The target was an acetyltransferase (GNAT) domain-containing protein from Bacillales.

Target sequence: MPLTTVLITNENVDGCVSLYQQVFNCEPWNESWTNETAGERLRDLVYTPKFFGIMFYEGEMLAGFIAGNCKRTYQGLTYYIAECCVNPEIQGKGYGSKMLKFLEKELKGRGVRSIYLLTATEGLAQTFYEKNGYLVNENRMVMNKSL

Starting minibinder sequence: VTIEEAKELYEEVLKLYEKYKDKFQILYDDYSDEEFSISLFLIKSKQKVEIAYNGDFYYIEEFSKDDPDEFIIVAFFDDLKDAIDYLAELIERQ

Predicted structure:
């Protein structure tokens, strides 16, 4: 079944909100996104400089989306995957990997040299990215401070 | 992508070309270690279409006739036969 591809814009990003809540409010993430907070999150991504994202539709069903932004570095252009969501109704069919590899091809054609992301350790998300050729960067870490 | 895999895809597209030569043109192909693709132009619909193999799966992109660099539909296939059957359907239904 073909997927209709649509670039994510400020006019259509709200179409991703329901899937975002569905994915991240359930196992294994169990977060508490409302329509308002998820909408704000996703709209903020669109307004980030060098934003690029793709929605994939099967008919009227949003099969998934991947959203993030390019960043200029001294070594070249890199892409940060800010959000990657696959509709649970199509999970286990390899569509997530196909969507990701398709995005990677599109980014490469746009001059992107590398991709990075932040994800939970030792879970389904890490396994998904490792199966798709992503490697843990042992030389970097995320540091936090509560305010 | 091996040369043998690229040749297999190209030969199937050539078979479609012999069957449907008044319905599309082969524009160009592009080969690299990561991917082999063939770009076609569907004459009636005036639409560019690309079929590709990336070493893992096949896909077909249909592009906007208003902007031939903007894809509008992607279809994914695990098998060459399914990809070619889908491409044949696009060629016939234009």
């Amino acid at each position: 079944m073909p997927l209709t591809t649509v670039l994510i814009t400020n006019e259509n990003v709200d179409g991703c909100v329901s899937l975002y809540q569905q994915v991240f409010n359930c196992e294994p993430w169990n977060e508490s996104w409302t329509n308002e907070t998820a909408g704000e999150r996703l709209r903020d991504l669109v307004y980030t400089p060098k934003f690029f994202g793709i929605m994939f539709y099967e008919g009227e069903m949003l099969a998934g989306f991947i959203a993030g932004n390019c960043k200029r570095t001294y070594q070249g252009l890199t892409y940060y995957i800010a959000e990657c969501c696959v509709n649970p109704e199509i999970q286990g069919k390899g569509y997530g990997s196909k969507m990701l590899k398709f995005l990677e091809k599109e980014l490469k054609g746009r001059g992107v040299r590398s991709i990075y992301l932040l994800t939970a350790t030792e879970g389904l998300a890490q396994t998904f990215y490792e199966k798709n050729g992503y490697l843990v960067n042992e030389n970097r870490m995320v540091m936090n401070k509560s305010l | 992508v091996t040369i043998e895999e690229a040749k297999e895809l190209y030969e199937e597209v050539l078979k479609l070309y012999e069957k449907y030569k008044d319905k599309f043109q082969i524009l160009y192909d592009d080969y690299s270690d990561e991917e082999f693709s063939i770009s076609l132009f569907l004459i009636k619909s005036k639409q560019k279409v690309e079929i590709a193999y990336n070493g893992d799966f096949y896909y077909i992109e249909e592009f906007s006739k208003d902007d031939p660099d903007e894809f509008i539909i992607v279809a994914f296939f695990d098998d060459l036969k399914d990809a070619i059957d889908y491409l044949a359907e696009l060629i016939e239904r234009q």

The structures and binding effects described here were all computed, and however plausible, none was measured.

The first candidate put leucine in place of the binder's Phe76, which, according to the prediction, made it much worse at holding the target. The phenylalanine, on a binder strand, had rested against the target's Leu3, Tyr95, Lys98 and Phe102. Leucine kept Leu3 and Phe102 and gained a backbone hydrogen bond to Leu3, but no longer reached the other two, so the smaller side chain may have left this patch poorly filled. The starting design remained the parent sequence.

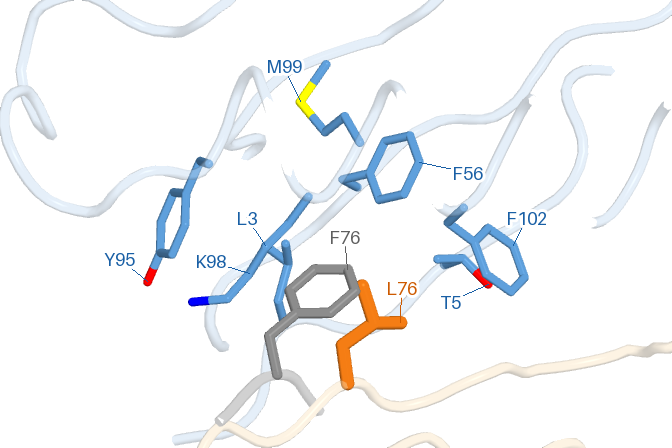
Leucine in place of Phe76 near the target's Leu3, Tyr95, Lys98 and Phe102, with the old side chain gray, the new one orange and target residues blue. Only one of the repeated predictions is pictured each time, with dashes for its possible hydrogen bonds; the description keeps to bonds found in a majority of the models.

Next came methionine in place of Asn54 and arginine in place of Tyr59. The modeled complex suggested that the pair left binding about the same, and neither was kept. Asn54 had only grazed the target's Lys101, and methionine found no lasting partner. Tyr59 had lain against the target's Phe102 and Lys105, whereas arginine brought a positive charge near that lysine. The contacts do not explain why this cost so little.

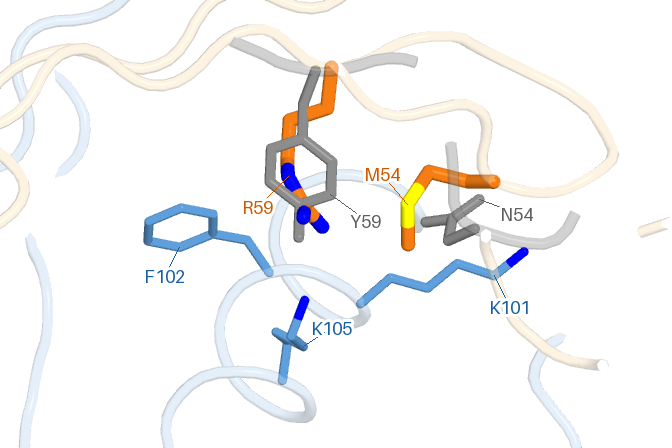
Arginine at 59 and methionine at 54, with the target's Lys101, Phe102 and Lys105.

What glutamine in place of Glu61 and leucine in place of Tyr86 did to predicted binding was weaken it sharply. In the parent, Glu61 touched the target's Phe102 and formed a salt bridge with Lys105, though it also sat near the like-charged Glu106. Tyr86, on a binder helix, met the target's Pro2. The candidate could not be placed reliably on the target, and neither change could be blamed individually.

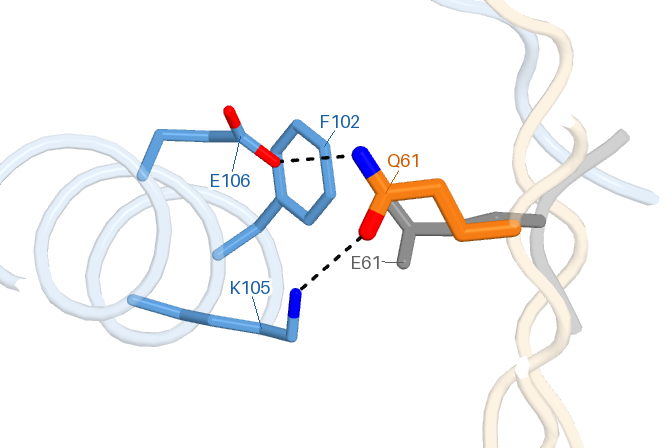
Glutamine in place of Glu61, with the target's Phe102, Lys105 and Glu106.

The thing to know about arginine in place of Lys48 together with methionine in place of Glu61 is that they greatly weakened the modeled interaction. Again the binding arrangement was uncertain. Lys48 had no regular contact with the target, so suspicion fell on position 61, where methionine could not form a salt bridge with the target's Lys105.

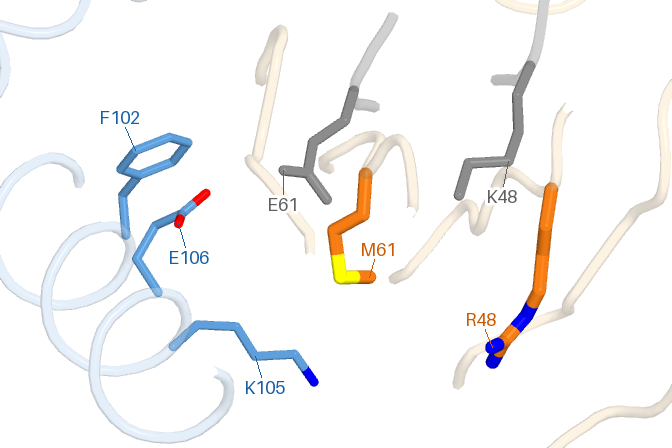
Methionine at 61 and arginine at 48, with the target's Phe102, Lys105 and Glu106.

Within the binder, isoleucine in place of Glu35 decreased the expected affinity. Both side chains only brushed the target's Lys105 from their strand, so direct contacts offered little explanation. Losing a negative charge near that lysine may have mattered.

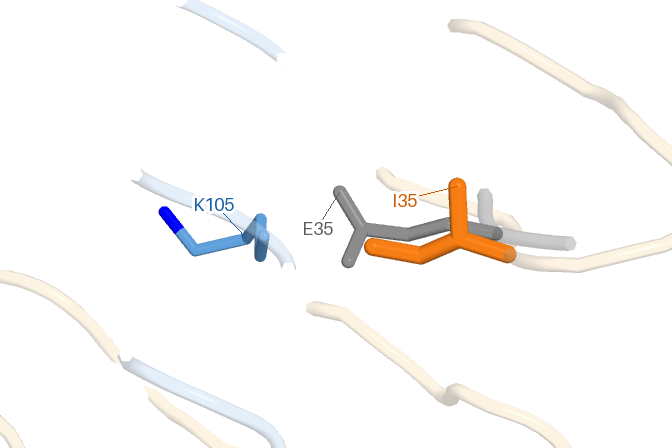
Isoleucine in place of Glu35, beside the target's Lys105.

Per the model, aspartate in place of Phe57 probably lowered affinity. This binder loop residue had leaned on the target's Lys98 and Lys101, whose long hydrocarbon stems can cradle a ring. Aspartate made a salt bridge with Lys98 but gave up Lys101, and contacts shifted elsewhere too. The charge pair apparently could not replace the aromatic surface.

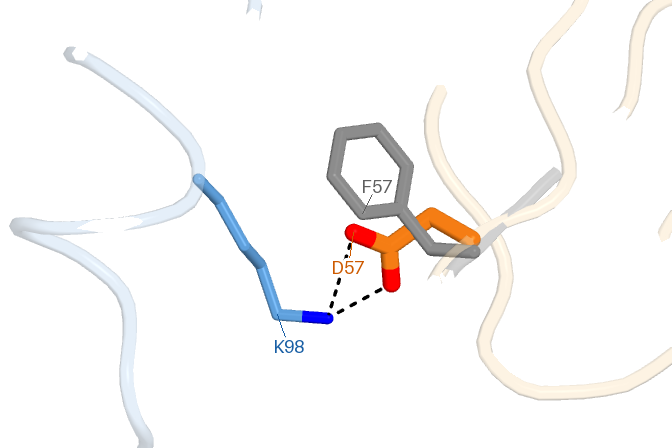
Aspartate in place of Phe57 by the target's Lys98, with the old binder laid onto the new pose.

With arginine in place of Glu34, the prediction was a binder worse at holding the target. Glu34, in a loop, had formed a salt bridge with the target's Lys108. Arginine set one positive charge beside another, plausibly turning attraction into repulsion.

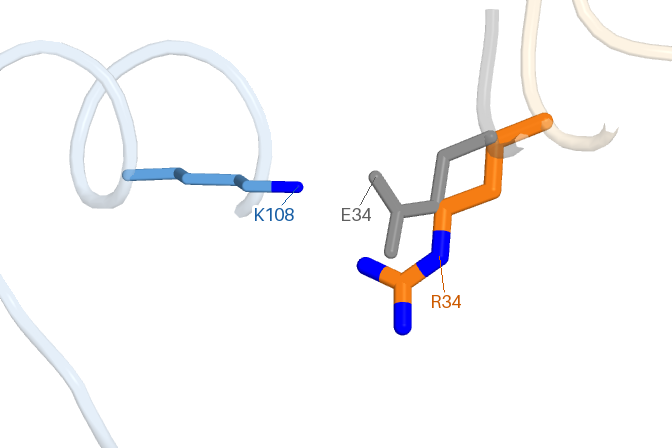
Arginine in place of Glu34, beside the target's Lys108.

The next candidate had arginine in place of Phe71 and tryptophan in place of Tyr86, and its modeled complex suggested far looser binding. The loop residue Phe71 had nestled against the target's Thr5, Phe102 and Glu106. Arginine traded that packing for a salt bridge to Glu106 and an unfavorable approach to Lys105. Tryptophan still met the target's Pro2, making the lost ring at 71 the likelier cause, though the changes were not tested separately.

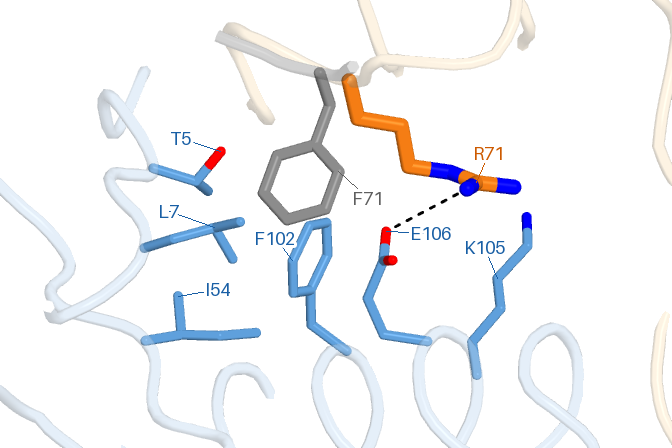
Arginine in place of Phe71, with the target's Thr5, Leu7, Phe102, Lys105 and Glu106.

What alanine in place of Val74 and leucine in place of Phe76 did to computed binding was strengthen it greatly, and this candidate became the parent sequence. Val74 had made a backbone hydrogen bond with the target's Leu3 and touched Thr5, Phe56 and Phe102. Now Ala74 bonded to the backbone of Thr5 while still touching its side chain and Phe102, and Leu76 bonded to Leu3, pairing the binder's strand with the target's in a shifted arrangement. The binder's Phe71 also reached the target's Leu7, and Phe77 took over from Tyr86 against Pro2.

Leucine alone had fared badly, so alanine made the difference in that setting, although it was never tried without leucine. The leucine-only candidate had shown much the same backbone bonds, so these cannot explain the gain by themselves. Perhaps the smaller side chain at 74 let the shifted strand settle without crowding.

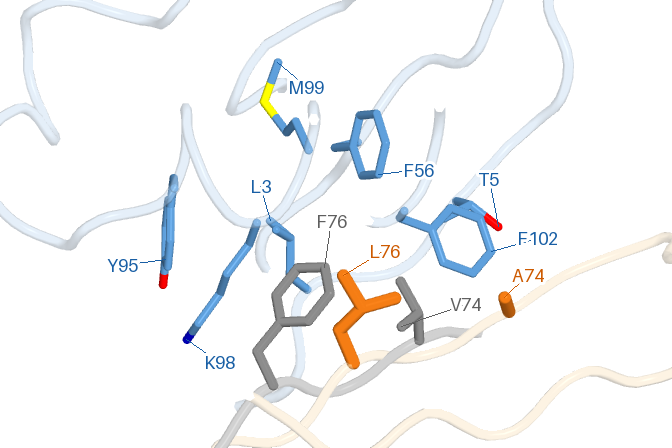
Alanine at 74 and leucine at 76, with the target's Leu3, Thr5, Phe56, Tyr95, Lys98 and Phe102.

As for valine in place of Glu34 with isoleucine in place of Leu76, the thing to know is that they weakened the predicted interaction. Neither residue at 34 held a persistent contact in this comparison. Isoleucine preserved leucine's contacts and added the target's Phe56, so the contacts did not account for the decline.

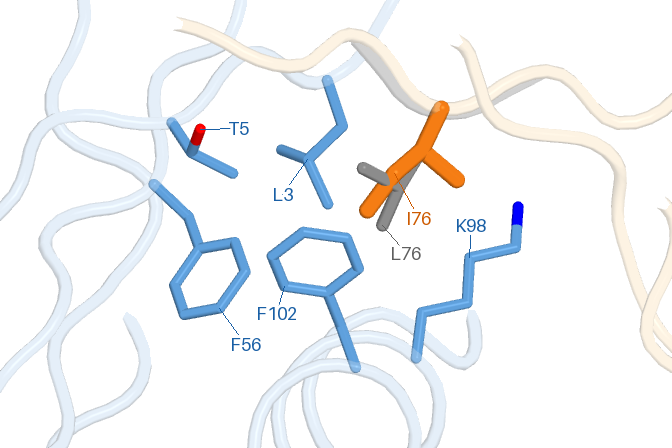
Isoleucine in place of Leu76, with the target's Leu3, Thr5, Phe56, Lys98 and Phe102.

Introducing isoleucine in place of Glu35 and alanine in place of Glu61 decreased the binder's computed affinity. Isoleucine now sat against the target's Lys105, but alanine lost both the salt bridge to that lysine and the contact with Phe102. Either change could have contributed, since isoleucine had already hurt on its own in the starting design.

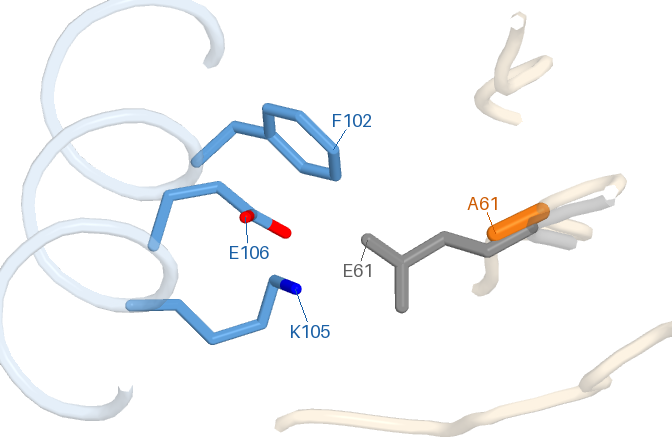
Alanine in place of Glu61, with the target's Phe102, Lys105 and Glu106.

Leucine in place of Phe57 probably lowered affinity a great deal, per the model. It touched the target's Lys98 but missed Lys101, and the binder's nearby Asn54 lost its backbone hydrogen bond and packing with Lys101 as well. Being hydrophobic was seemingly not enough without the breadth to span both lysines.

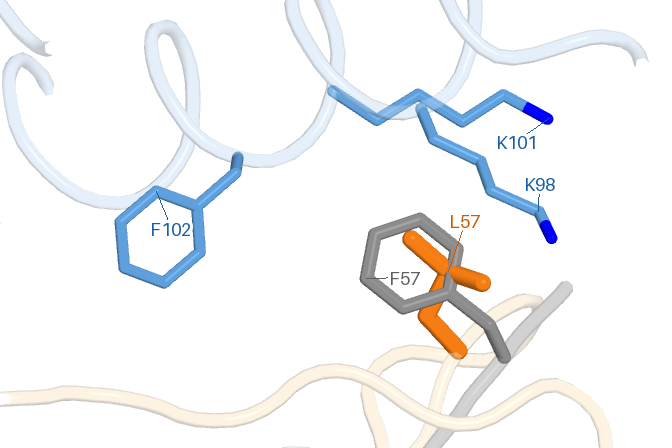
Leucine in place of Phe57, with the target's Lys98, Lys101 and Phe102.

Tryptophan in place of Glu61 and tyrosine in place of Ala74 made the binder, according to the prediction, far worse at holding the target. No dependable pose emerged. Both original residues touched the target's Phe102, and two large rings may have overcrowded that spot, though their separate effects were unknown.

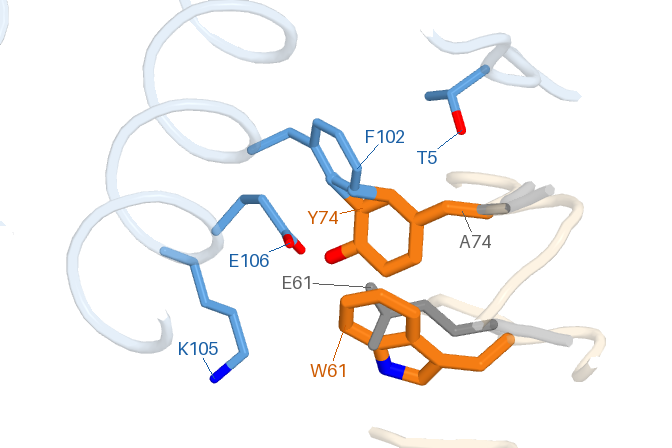
Tyrosine at 74 and tryptophan at 61, with the target's Thr5, Phe102, Lys105 and Glu106.

For glutamate in place of Phe57, the modeled complex suggested much looser binding. Glutamate formed a salt bridge with the target's Lys98 but packed against neither lysine, and the binder's Asn54 lost its hydrogen bond to Lys101. As with aspartate, complementary charge seemed a poor exchange for the ring.

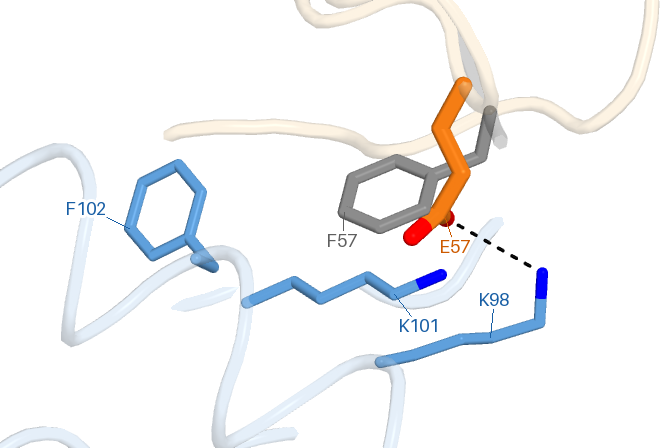
Glutamate in place of Phe57, with the target's Lys98, Lys101 and Phe102.

The predicted effect of tryptophan in place of Phe57 and arginine in place of Glu61 was to weaken binding severely. Tryptophan kept contact with the target's Lys98 and Lys101. Arginine left Phe102 and paired with Glu106, but put its positive charge next to Lys105. That reversal was a plausible culprit, although the bulkier ring could not be cleared.

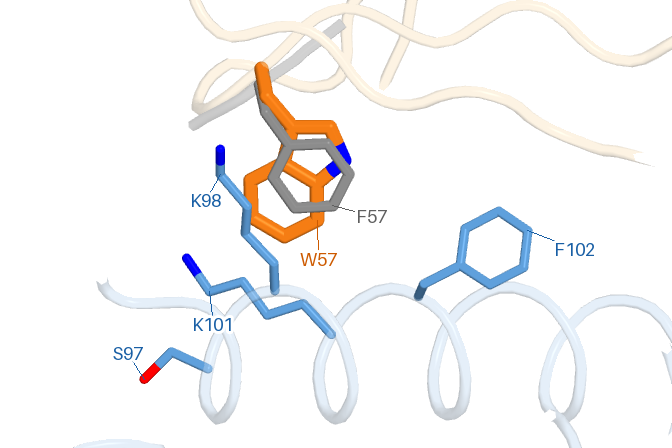
Tryptophan in place of Phe57, with the target's Ser97, Lys98, Lys101 and Phe102.

The main point about lysine in place of Glu35 with glycine in place of Glu61 is that they greatly weakened the computed interaction, leaving no trustworthy pose. Two negative charges near the target's Lys105 had gone and a positive one had arrived. Glycine also tends to destabilize strands, so several explanations were possible.

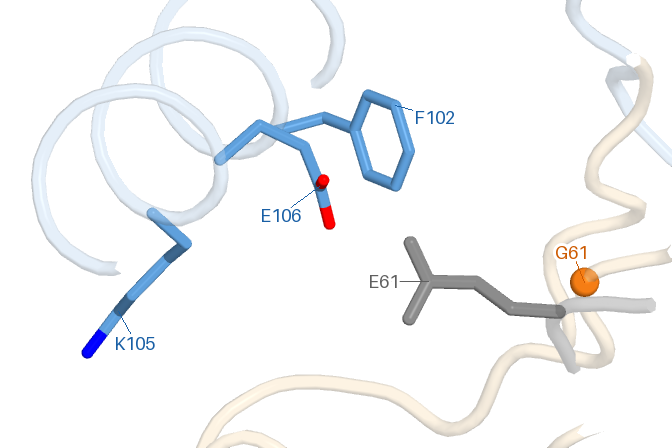
Glycine in place of Glu61, with the target's Phe102, Lys105 and Glu106.

Within the binder's pairing strand, glutamine in place of Ala74 sharply decreased predicted affinity. Alanine had fitted against the target's Thr5 and Phe102, while with glutamine the model could not settle on a placement. This single change supported the idea that the site had little room for a long, polar side chain.

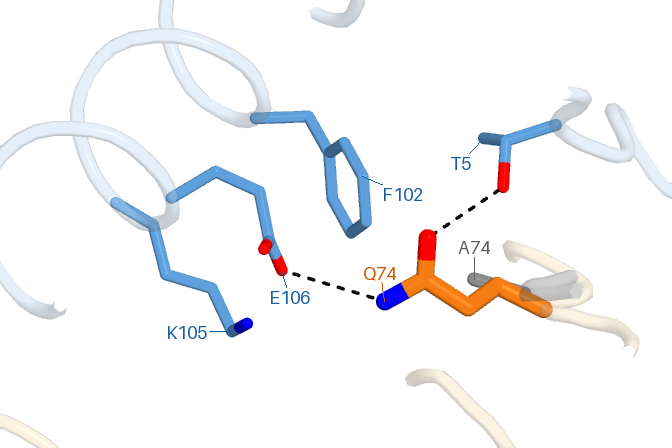
Glutamine in place of Ala74, with the target's Thr5, Phe102, Lys105 and Glu106.

Per the model, glutamine in place of Glu61 probably boosted affinity, and the change was kept. Glutamine still touched the target's Phe102, and its neutral amide hydrogen-bonded to both Lys105 and Glu106. Giving up the salt bridge was apparently worthwhile once the repulsion from Glu106 disappeared too. The same change had fared badly alongside leucine at 86, but that partner or the earlier parent sequence could have been responsible.

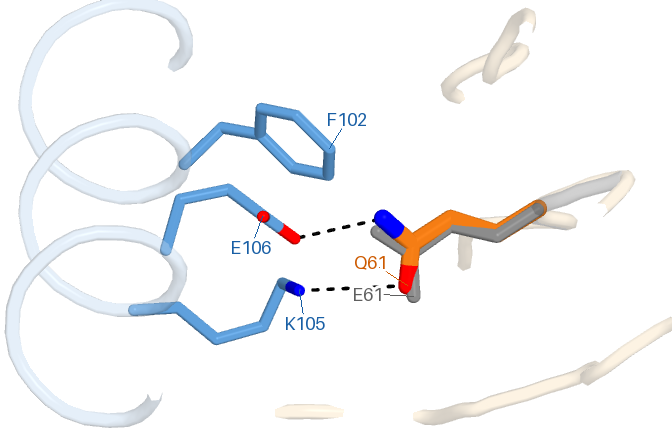
Glutamine in place of Glu61, with the target's Phe102, Lys105 and Glu106.

That candidate was the best overall, carrying Gln61, Ala74 and Leu76. It had a confidently modeled interface and was predicted to bind far better than the starting design.

Final sequence: VTIEEAKELYEEVLKLYEKYKDKFQILYDDYSDEEFSISLFLIKSKQKVEIAYNGDFYYIQEFSKDDPDEFIIAALFDDLKDAIDYLAELIERQ

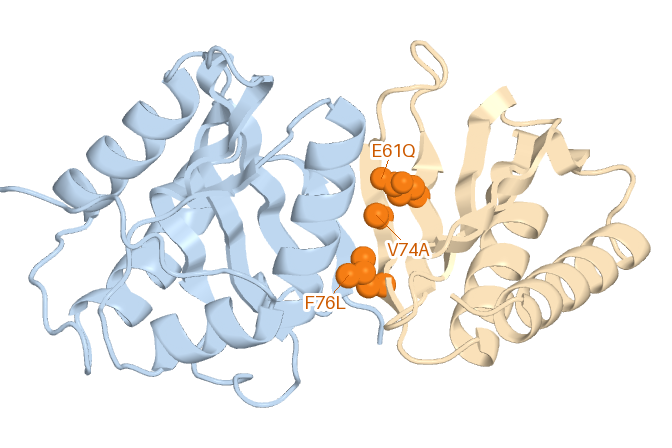
The final complex, with the target pale blue, the binder pale orange and side chains that differ from the start shown as orange spheres.

For this target, the predictions favored a binder strand that paired with the backbone of Leu3 and Thr5 while its side chains covered Phe102 on the neighboring helix. That called for a small residue at binder position 74 together with leucine at 76. Leucine without the alanine fared poorly, as did long or bulky replacements at 74. At binder position 57, phenylalanine spanning the target's Lys98 and Lys101 beat both leucine and the acids, and at 61 a neutral amide best suited the opposite charges of the target's Lys105 and Glu106.

The favored design also retained the binder's Phe71 against Leu7 and Glu106, its Tyr59 against Phe102 and Lys105 (though arginine there was tolerated), and its acidic Glu34, Glu35 and Asp78 near the target's lysines. The predictions argued against positive charge at 34 and, less cleanly, at 35, 61 and 71, and against giving up the ring at 57 or 71 merely to gain a salt bridge.